The target is an OsmC family protein from Pseudomonadota.

Target sequence: MTIKKSANSKWSGDIKTGKGSISTQSGALNNQPYGFNTRFEDKPGSNPEELVAAAHSACFSMALSLALGEAGFTADNIDTKAVVSLDEVDDGFAVTHIALEVNAKIADIANEQFQALCEQTKKGCPISKLMNAEISLTANLL

Starting antibody Fv, numbered sequentially along each chain: VH: QVQLQESGPGLVKPSQTLSLTCSFSGFSPGTSPLNFGWIRQPSGKGLEWLAHIGWLDGKSYNPSLKSRLTISKDTSKNQVSLKITSVTAADTAVYFCAHTGQLQSALSYWGQGTLVTVSS VL: DIQMTQSTSSLSASVGDRVTITCRASQSVDKDLNWYQQKPGKAVKLLIYYSVLLRSGVPSRFSGSGSGTDYTLTISSLQQEDFATYFCQQSKDEPLTFGQGTKLEIK

A model of the two together, with the target as the first chain:
């Protein structure tokens, strides 16, 4: 059985002055505006790179919870931050790096085991498997 | 407690279909997705992975046997099943079912195995 | 298919010995390597997964290490109950494949 989730976008106009909107199946985003300035300049607003970061951090947190459960642990809290780097490269622009930082409170786990489970999670998370970009991880047991 | 128990026919004639059932219990709904595999071991030999079924019924098979294998899961009966068609003496083995981890295919819990002999 | 080789088919050792069992993959398995213990008449037991993670309930004298193609299982001080056959298994790619096994016997 295949799970399907969808989103769509609309765009009008040229790249510099055009206007875009983003919608997700769930309504979490609903005609959310974005454009050149929210992606490549400092205007606050939605952009593709932060949506990749949102997807990756969410995926990592869920996958870590699963890995912990299989090892006999349940986290009190898992906070994951993802930072996506968009760089100009020879063939245009690319996402070159995603930096993951996780902070977790988990009773009775040794740090060495926590670190290994986090590394396993970084590799095994479905969104990590999607990425060509380099993925780095900093994992902190609180 | 997690328990897995295989049952099978014991003796099967060549060219018939071997049907195996694994009954499972003791899994926690929140932390133990129902992923299972089948492994066999001929007498005095190594372990051979046969098939896997995921918690969303995704199926995969050992390519060397794929045309003869069918795996299925019935969660209402707490059972996983394997069928092997057109059996030969080479299919004589102890057959194991096992639970697999979601992020990696480590075989976390195994049944004790059931011997199947293919003999004319 | 990724082939797993345990170059030693049997080892003889005494209680209290430090024992190392090796496993080599035909290509990198990137730490997706598991270790199992099998005794006659008993269910197979998972000891180590992701090359280094000790399964809950497994004694701390067991440890795993390695990367890429070369992995080891170490028993720091062998106990009477540790005499068994040990298999490595890669979980990087399907079909999942096992080493041939290393039988650990009383010297």
């Amino acid at each position: 059985m295949t799970i399907k989730k969808s989103a769509n976008s609309k765009w009008s106009g040229d790249i510099k002055t055009g206007k875009g909107s983003i919608s997700t199946q769930s309504g979490a985003l609903n005609n959310q505006p974005y454009g050149f300035n929210t992606r490549f300049e400092d205007k606050p607003g939605s952009n593709p790179e932060e949506l990749v970061a949102a997807a990756h951090s969410a995926c990592f947190s869920m996958a870590l919870s699963l890995a912990l459960g299989e090892a006999g642990f349940t986290a009190d809290n898992i906070d994951t931050k993802a930072v996506v780097s968009l760089d100009e490269v020879d063939d245009g622009f690319a996402v070159t790096h995603i930096a993951l930082e996780v902070n977790a409170k988990i009773a009775d786990i040794a740090n060495e085991q926590f670190q290994a489970l986090c590394e396993q999670t970084k590799k095994g998370c479905p969104i990590s498997k999607l990425m060509n970009a380099e993925i780095s991880l900093t994992a902190n047991l609180l | 407690q997690v328990q897995l128990q295989e049952s099978g026919p014991g003796l099967v004639k060549p060219s018939q279909t071997l049907s195996l059932t694994c009954s499972f219990s003791g899994f926690s709904p929140g932390t133990s997705p129902l992923n299972f595999g089948w492994i066999r071991q001929p007498s005095g030999k190594g372990l051979e992975w046969l098939a896997h079924i995921g918690w969303l019924d995704g199926k995969s098979y050992n390519p060397s046997l794929k045309s003869r294998l069918t795996i299925s899961k019935d969660t209402s009966k707490n059972q996983v099943s394997l069928k092997i068609t057109s059996v030969t003496a080479a299919d004589t083995a102890v057959y194991f079912c096992a639970h697999t981890g979601q992020l990696q295919s480590a075989l976390s819990y195994w049944g004790q195995g059931t011997l199947v002999t293919v003999s004319s | 298919d990724i082939q797993m080789t345990q170059s030693t088919s049997s080892l003889s050792a005494s209680v209290g010995d430090r024992v190392t069992i090796t496993c080599r993959a035909s290509q990198s398995v990137d730490k997706d390597l598991n270790w199992y213990q099998q005794k006659p008449g008993k269910a197979v037991k998972l000891l180590i997964y992701y090359s280094v993670l000790l399964r809950s309930g497994v004694p701390s004298r067991f440890s795993g290490s390695g990367s890429g193609t070369d992995y080891t299982l170490t028993i720091s001080s062998l106990q009477q109950e540790d005499f068994a056959t040990y298999f490595c298994q890669q979980s990087k790619d399907e079909p999942l494949t096992f080493g041939q096994g290393t039988k650990l016997e009383i010297k």

Every structure and outcome described here is a prediction from a structural model, plausible but untested by experiment.

## Mutant 1: H:G101

The first swap is G to A at position H:101, in CDR-H3 (H: and L: mark the binder's heavy and light chains, and target residues have no prefix). The glycine only grazes target E70. The binding outlook is likely negative.

The alanine mutant cannot be placed on the target with confidence, so no contacts explain the loss. The starting design remains the baseline, the best so far.

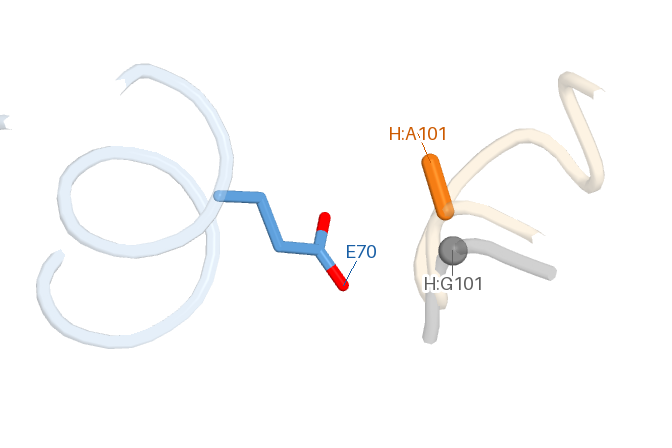
G to A at position H:101 beside target E70, with the old side chain in gray, the new one in orange and the target in blue. Throughout, dashed lines are the polar contacts of just the one model drawn; the text follows the consensus of the predictions, so the two can differ.

## Mutant 2: L:L53

This mutant swaps L to P at position L:53, where the CDR-L2 leucine rests against the helical target residues A116 and L117. Predicted binding with proline worsens sharply.

No reliable pose emerges. Proline probably gives up the leucine's hydrophobic reach, and its ring may also distort the loop. The baseline stands.

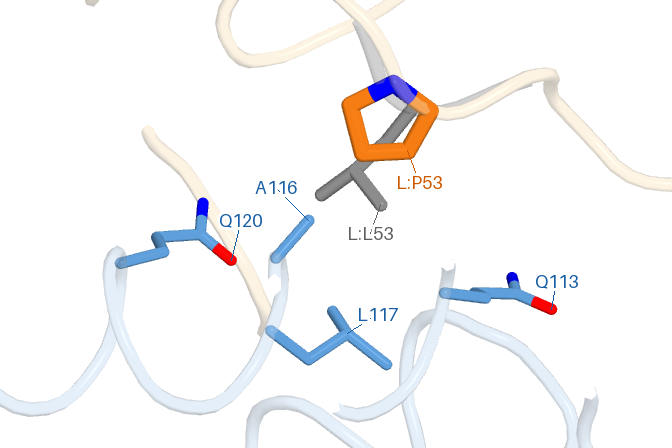
L to P at position L:53, overlaid on the baseline's pose, with target Q113, A116, L117 and Q120.

## Mutant 3: H:Q102 and L:D30

Two swaps come together: Q to V at position H:102 and D to Q at position L:30. In CDR-H3, H:Q102 lies against L66 and makes a backbone hydrogen bond to E70. In CDR-L1, L:D30 holds K123 through packing, a backbone hydrogen bond and a salt bridge. For this pair, the predicted verdict is strongly unfavorable.

The model finds no convincing complex. Removing a negative charge beside K123 is a plausible cost, as is putting a branched valine in the loop, but the two cannot be separated. Neither swap is kept.

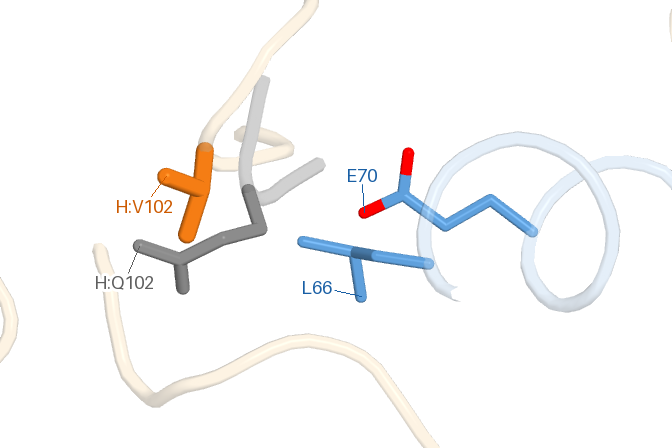
Q to V at position H:102, with target L66 and E70.

## Mutant 4: H:G101

Here the swap is G to F at position H:101, replacing the glycine that skims E70. If it is made, the binder is expected to bind the target better.

The phenylalanine packs against E70, although H:P33 loses its contact with L66. Since alanine fares worse than glycine, merely adding a side chain is not enough. The ring probably reaches far enough to cover the nonpolar stem of the glutamate, which a methyl group could not. H:F101 joins the baseline.

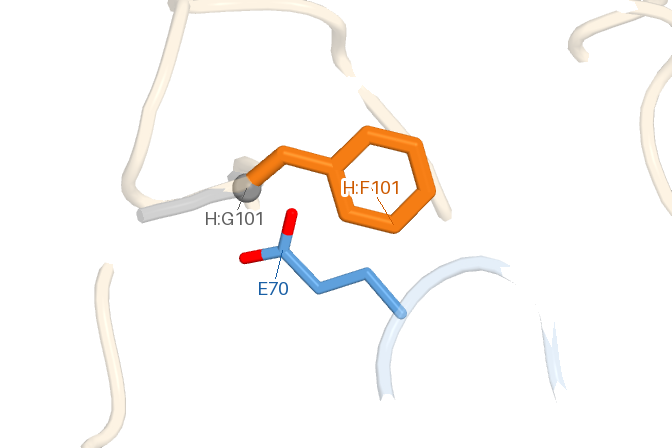
G to F at position H:101, with target E70.

## Mutant 5: H:L103 and L:K92

This mutant combines L to M at position H:103 with K to E at position L:92. The CDR-H3 leucine sits on A63, L66 and A67, while the CDR-L3 lysine has no lasting contact with the target. The outlook for binding is likely positive.

H:M103 keeps those contacts and extends to G124, and L:E92 forms a salt bridge with K123. Flexible methionine may fit this helical surface more closely, and the charge reversal offers K123 an acid in place of a potentially repelling lysine. Either could account for the gain, and both enter the baseline.

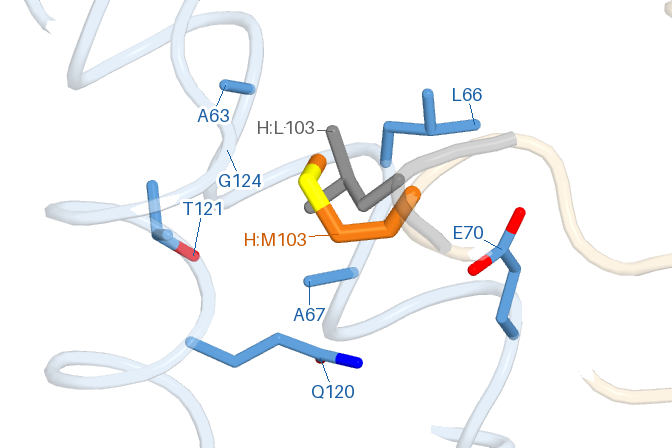
L to M at position H:103, with target residues including A63, L66, A67 and G124.

## Mutant 6: H:L56 and L:L53

The swaps are L to R at position H:56 and L to I at position L:53. In CDR-H2, H:L56 touches I3 and shares a backbone-to-backbone hydrogen bond with M1, at the target's N-terminus. L:L53 covers A116 and L117. Modelled binding with the pair holds about level.

H:R56 still touches I3 and hydrogen-bonds to the backbone of M1. L:I53 keeps its partners and adds Q120, while L:Y50 gains contact with K123. Each replacement seems to do its predecessor's job, though opposing effects could be cancelling. The baseline keeps both leucines.

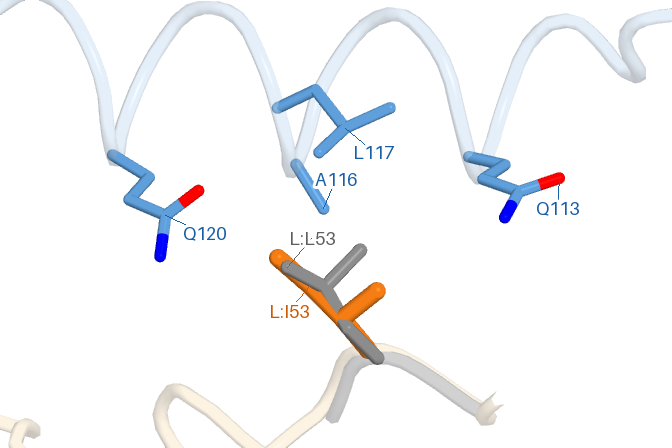
L to I at position L:53, with target Q113, A116, L117 and Q120.

## Mutant 7: L:Y50

The swap is Y to N at position L:50, where the CDR-L2 tyrosine lies across E119 and Q120. The computed verdict on binding is strongly unfavorable.

Asparagine retains Q120 but loses E119. New contacts from H:W55 to L66 and from H:Q104 to Q120 do not make up the difference. The broad aromatic ring probably covers these long target side chains in a way a small amide cannot. Tyrosine stays in the baseline.

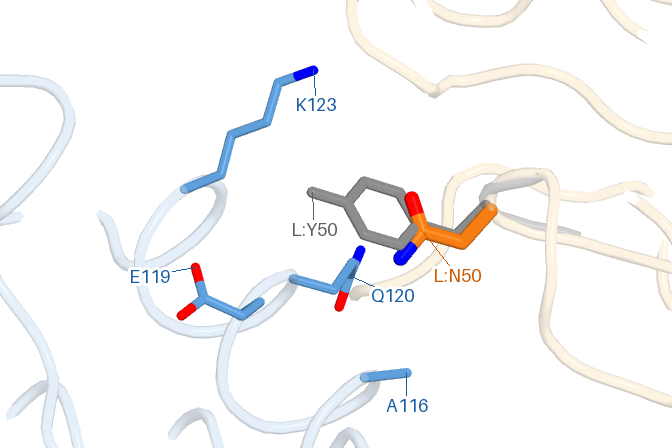
Y to N at position L:50, with target A116, E119, Q120 and K123.

## Mutant 8: L:L53

This mutant swaps L to D at position L:53, replacing the leucine that meets A116 and L117. With this change, the binder is predicted to bind far worse.

There is no trustworthy pose to inspect, but pressing a charge against nonpolar residues is likely to be costly. Together with proline and isoleucine, the result suggests that this site needs a sizeable aliphatic side chain. The baseline is unchanged.

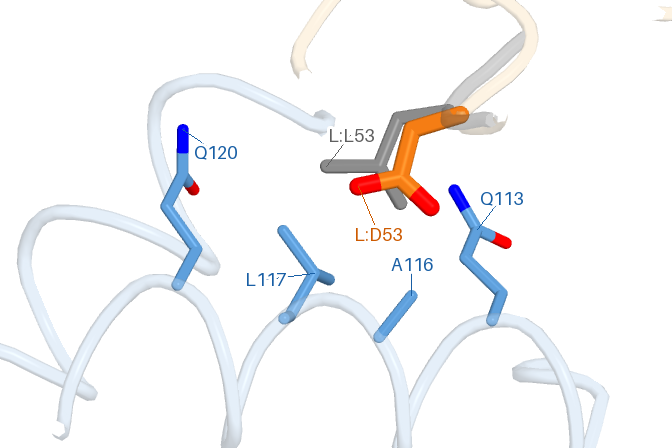
L to D at position L:53, overlaid on the baseline's pose, with target Q113, A116, L117 and Q120.

## Mutant 9: L:D30 and L:Y49

Here D to P at position L:30 accompanies Y to T at position L:49. The aspartate grips K123, and the framework tyrosine lightly brushes E70, A71, L117 and Q120. The predicted binding outlook is strongly negative.

L:P30 preserves the backbone hydrogen bond to K123 but loses the salt bridge and packing, and L:T49 makes no consistent contact. Elsewhere, H:Q104 picks up Q120 and L:L53 picks up Q113. Both mutants that remove L:D30 fare badly, which points to its charge, but each carries a second swap that may share the blame. Neither change goes forward.

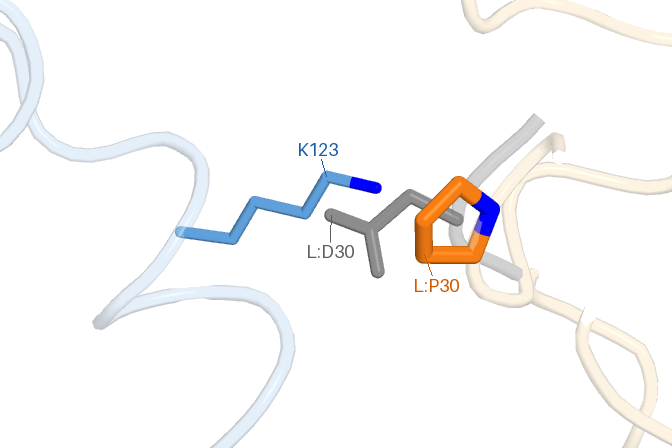
D to P at position L:30, with target K123.

## Mutant 10: H:Q104

The swap is Q to G at position H:104, a CDR-H3 residue in only faint contact with Q120. Predicted binding with glycine improves.

Glycine has just as little contact with Q120, and the difference appears next door: H:M103 gains a backbone hydrogen bond to Q120 while giving up its packing against L66. Removing the side chain may give the loop the room or flexibility to form that bond. H:G104 becomes part of the baseline.

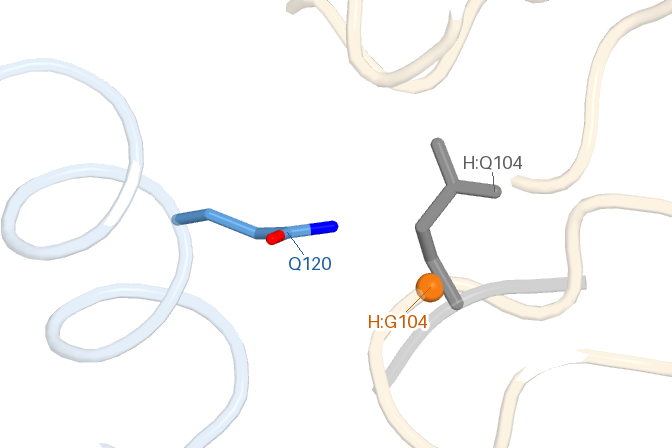
Q to G at position H:104, with target Q120.

## Mutant 11: L:S56

This mutant swaps S to Y at position L:56, where the CDR-L2 serine just reaches A71. For this swap, the modelled verdict is neutral.

The tyrosine finds no stable partner on the target. The position probably lies too near the edge of the interface for the added bulk to matter, and the baseline retains serine.

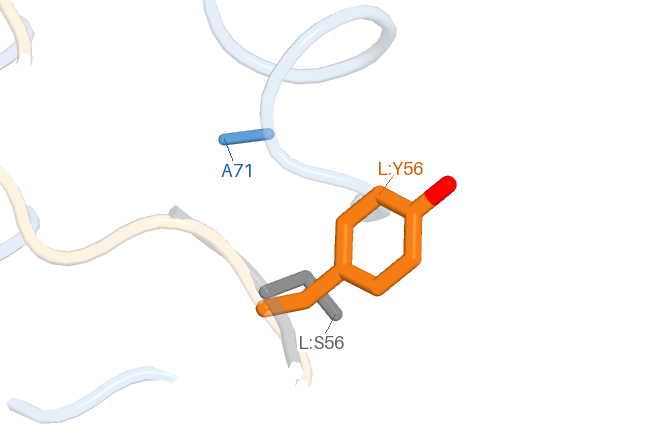
S to Y at position L:56, with target A71.

## Mutant 12: H:T31

The swap is T to V at position H:31, in CDR-H1. In the baseline, this threonine makes glancing contact with L66, G69 and E70. If valine takes its place, the binder is expected to bind about equally well.

Valine settles against G69. The two side chains are nearly the same shape, so the result suggests that the hydroxyl contributes little. The swap is not carried forward.

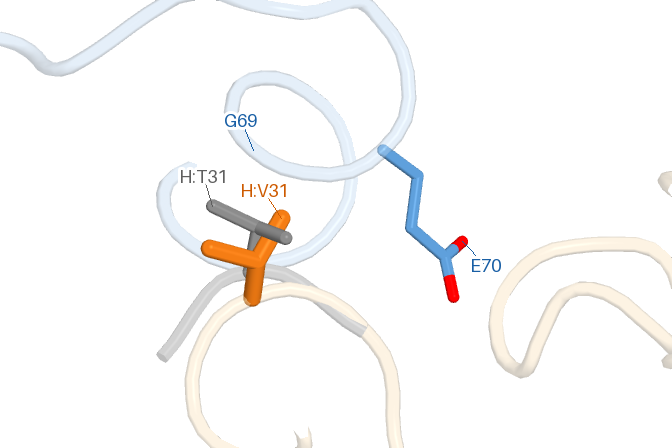
T to V at position H:31, with target G69 and E70.

## Mutant 13: H:Q102

Here the swap is Q to E at position H:102, whose glutamine leans on L66 and bonds to E70 through its backbone. The binding outlook is likely neutral.

Glutamate keeps both interactions. They probably depend on side-chain length and backbone placement more than on the terminal group, which would explain why the added charge is tolerated. Glutamine remains in the baseline.

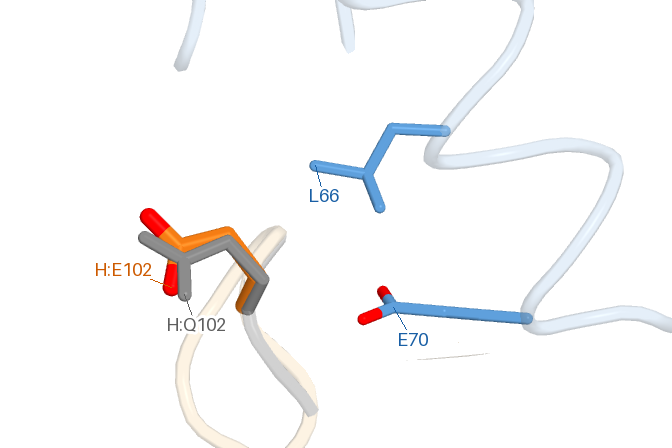
Q to E at position H:102, with target L66 and E70.

## Mutant 14: H:M103 and L:Y49

This mutant pairs M to G at position H:103 with Y to L at position L:49. The methionine nestles among A63, A67, Q120 and G124, with backbone hydrogen bonds to E70 and Q120. The tyrosine skirts E70, A71, L117 and Q120. Computed binding with these swaps worsens greatly.

The model gives no dependable placement. Deleting the methionine side chain probably leaves a gap in the middle of the interface, though the change at L:49 may also contribute. Both swaps are dropped.

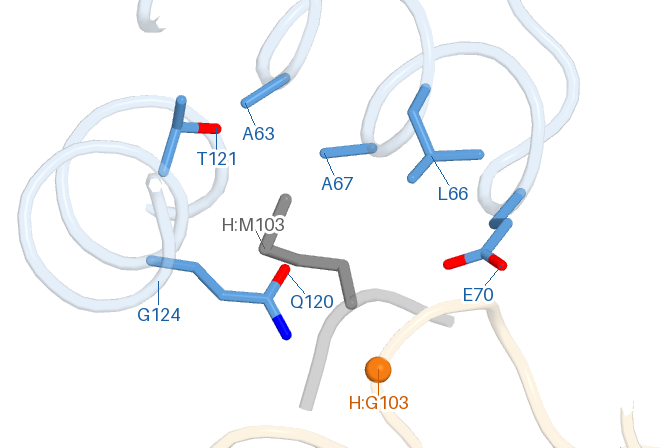
M to G at position H:103, overlaid on the baseline's pose, with target residues including A63, A67, E70, Q120 and G124.

## The best design and what the target favors

Mutant 10 is the best overall and is predicted to bind far better than the start. It carries G to F at position H:101, L to M at position H:103, Q to G at position H:104 and K to E at position L:92, and its interface is modelled with confidence.

Final sequence: VH: QVQLQESGPGLVKPSQTLSLTCSFSGFSPGTSPLNFGWIRQPSGKGLEWLAHIGWLDGKSYNPSLKSRLTISKDTSKNQVSLKITSVTAADTAVYFCAHTFQMGSALSYWGQGTLVTVSS VL: DIQMTQSTSSLSASVGDRVTITCRASQSVDKDLNWYQQKPGKAVKLLIYYSVLLRSGVPSRFSGSGSGTDYTLTISSLQQEDFATYFCQQSEDEPLTFGQGTKLEIK

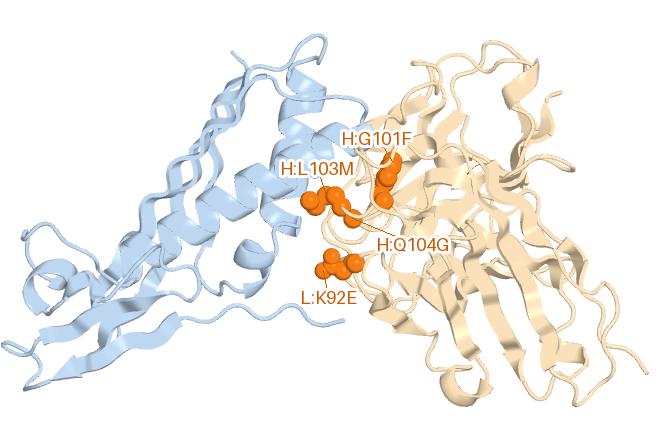
The whole final complex, with the target in pale blue, the binder in pale orange and side chains that differ from the start as orange spheres.

The predictions favor a CDR-H3 that spans the target's helical stretches from A63 to E70 and from Q120 to G124. That means an aromatic ring at H:101 against E70, glutamine or glutamate at H:102 against L66, a long hydrophobic side chain at H:103, and glycine at H:104. Around this core, H:S32 hydrogen-bonds to E70, H:P33 again meets L66, and H:L56 holds M1 and I3.

On the light chain, they favor acids at L:30, L:32 and L:92 surrounding K123, supported by a backbone hydrogen bond from L:V29. They also favor tyrosine at L:50 over E119 and Q120, and leucine, or probably isoleucine, at L:53 over A116 and L117. The swaps tried at H:31, H:56 and L:56 appear tolerated but bring no predicted gain.

The predictions argue against alanine at H:101, asparagine at L:50, and proline or aspartate at L:53. Replacing L:D30 or L:Y49, putting valine at H:102 and stripping the side chain from H:103 also look risky, though that evidence comes only from paired swaps.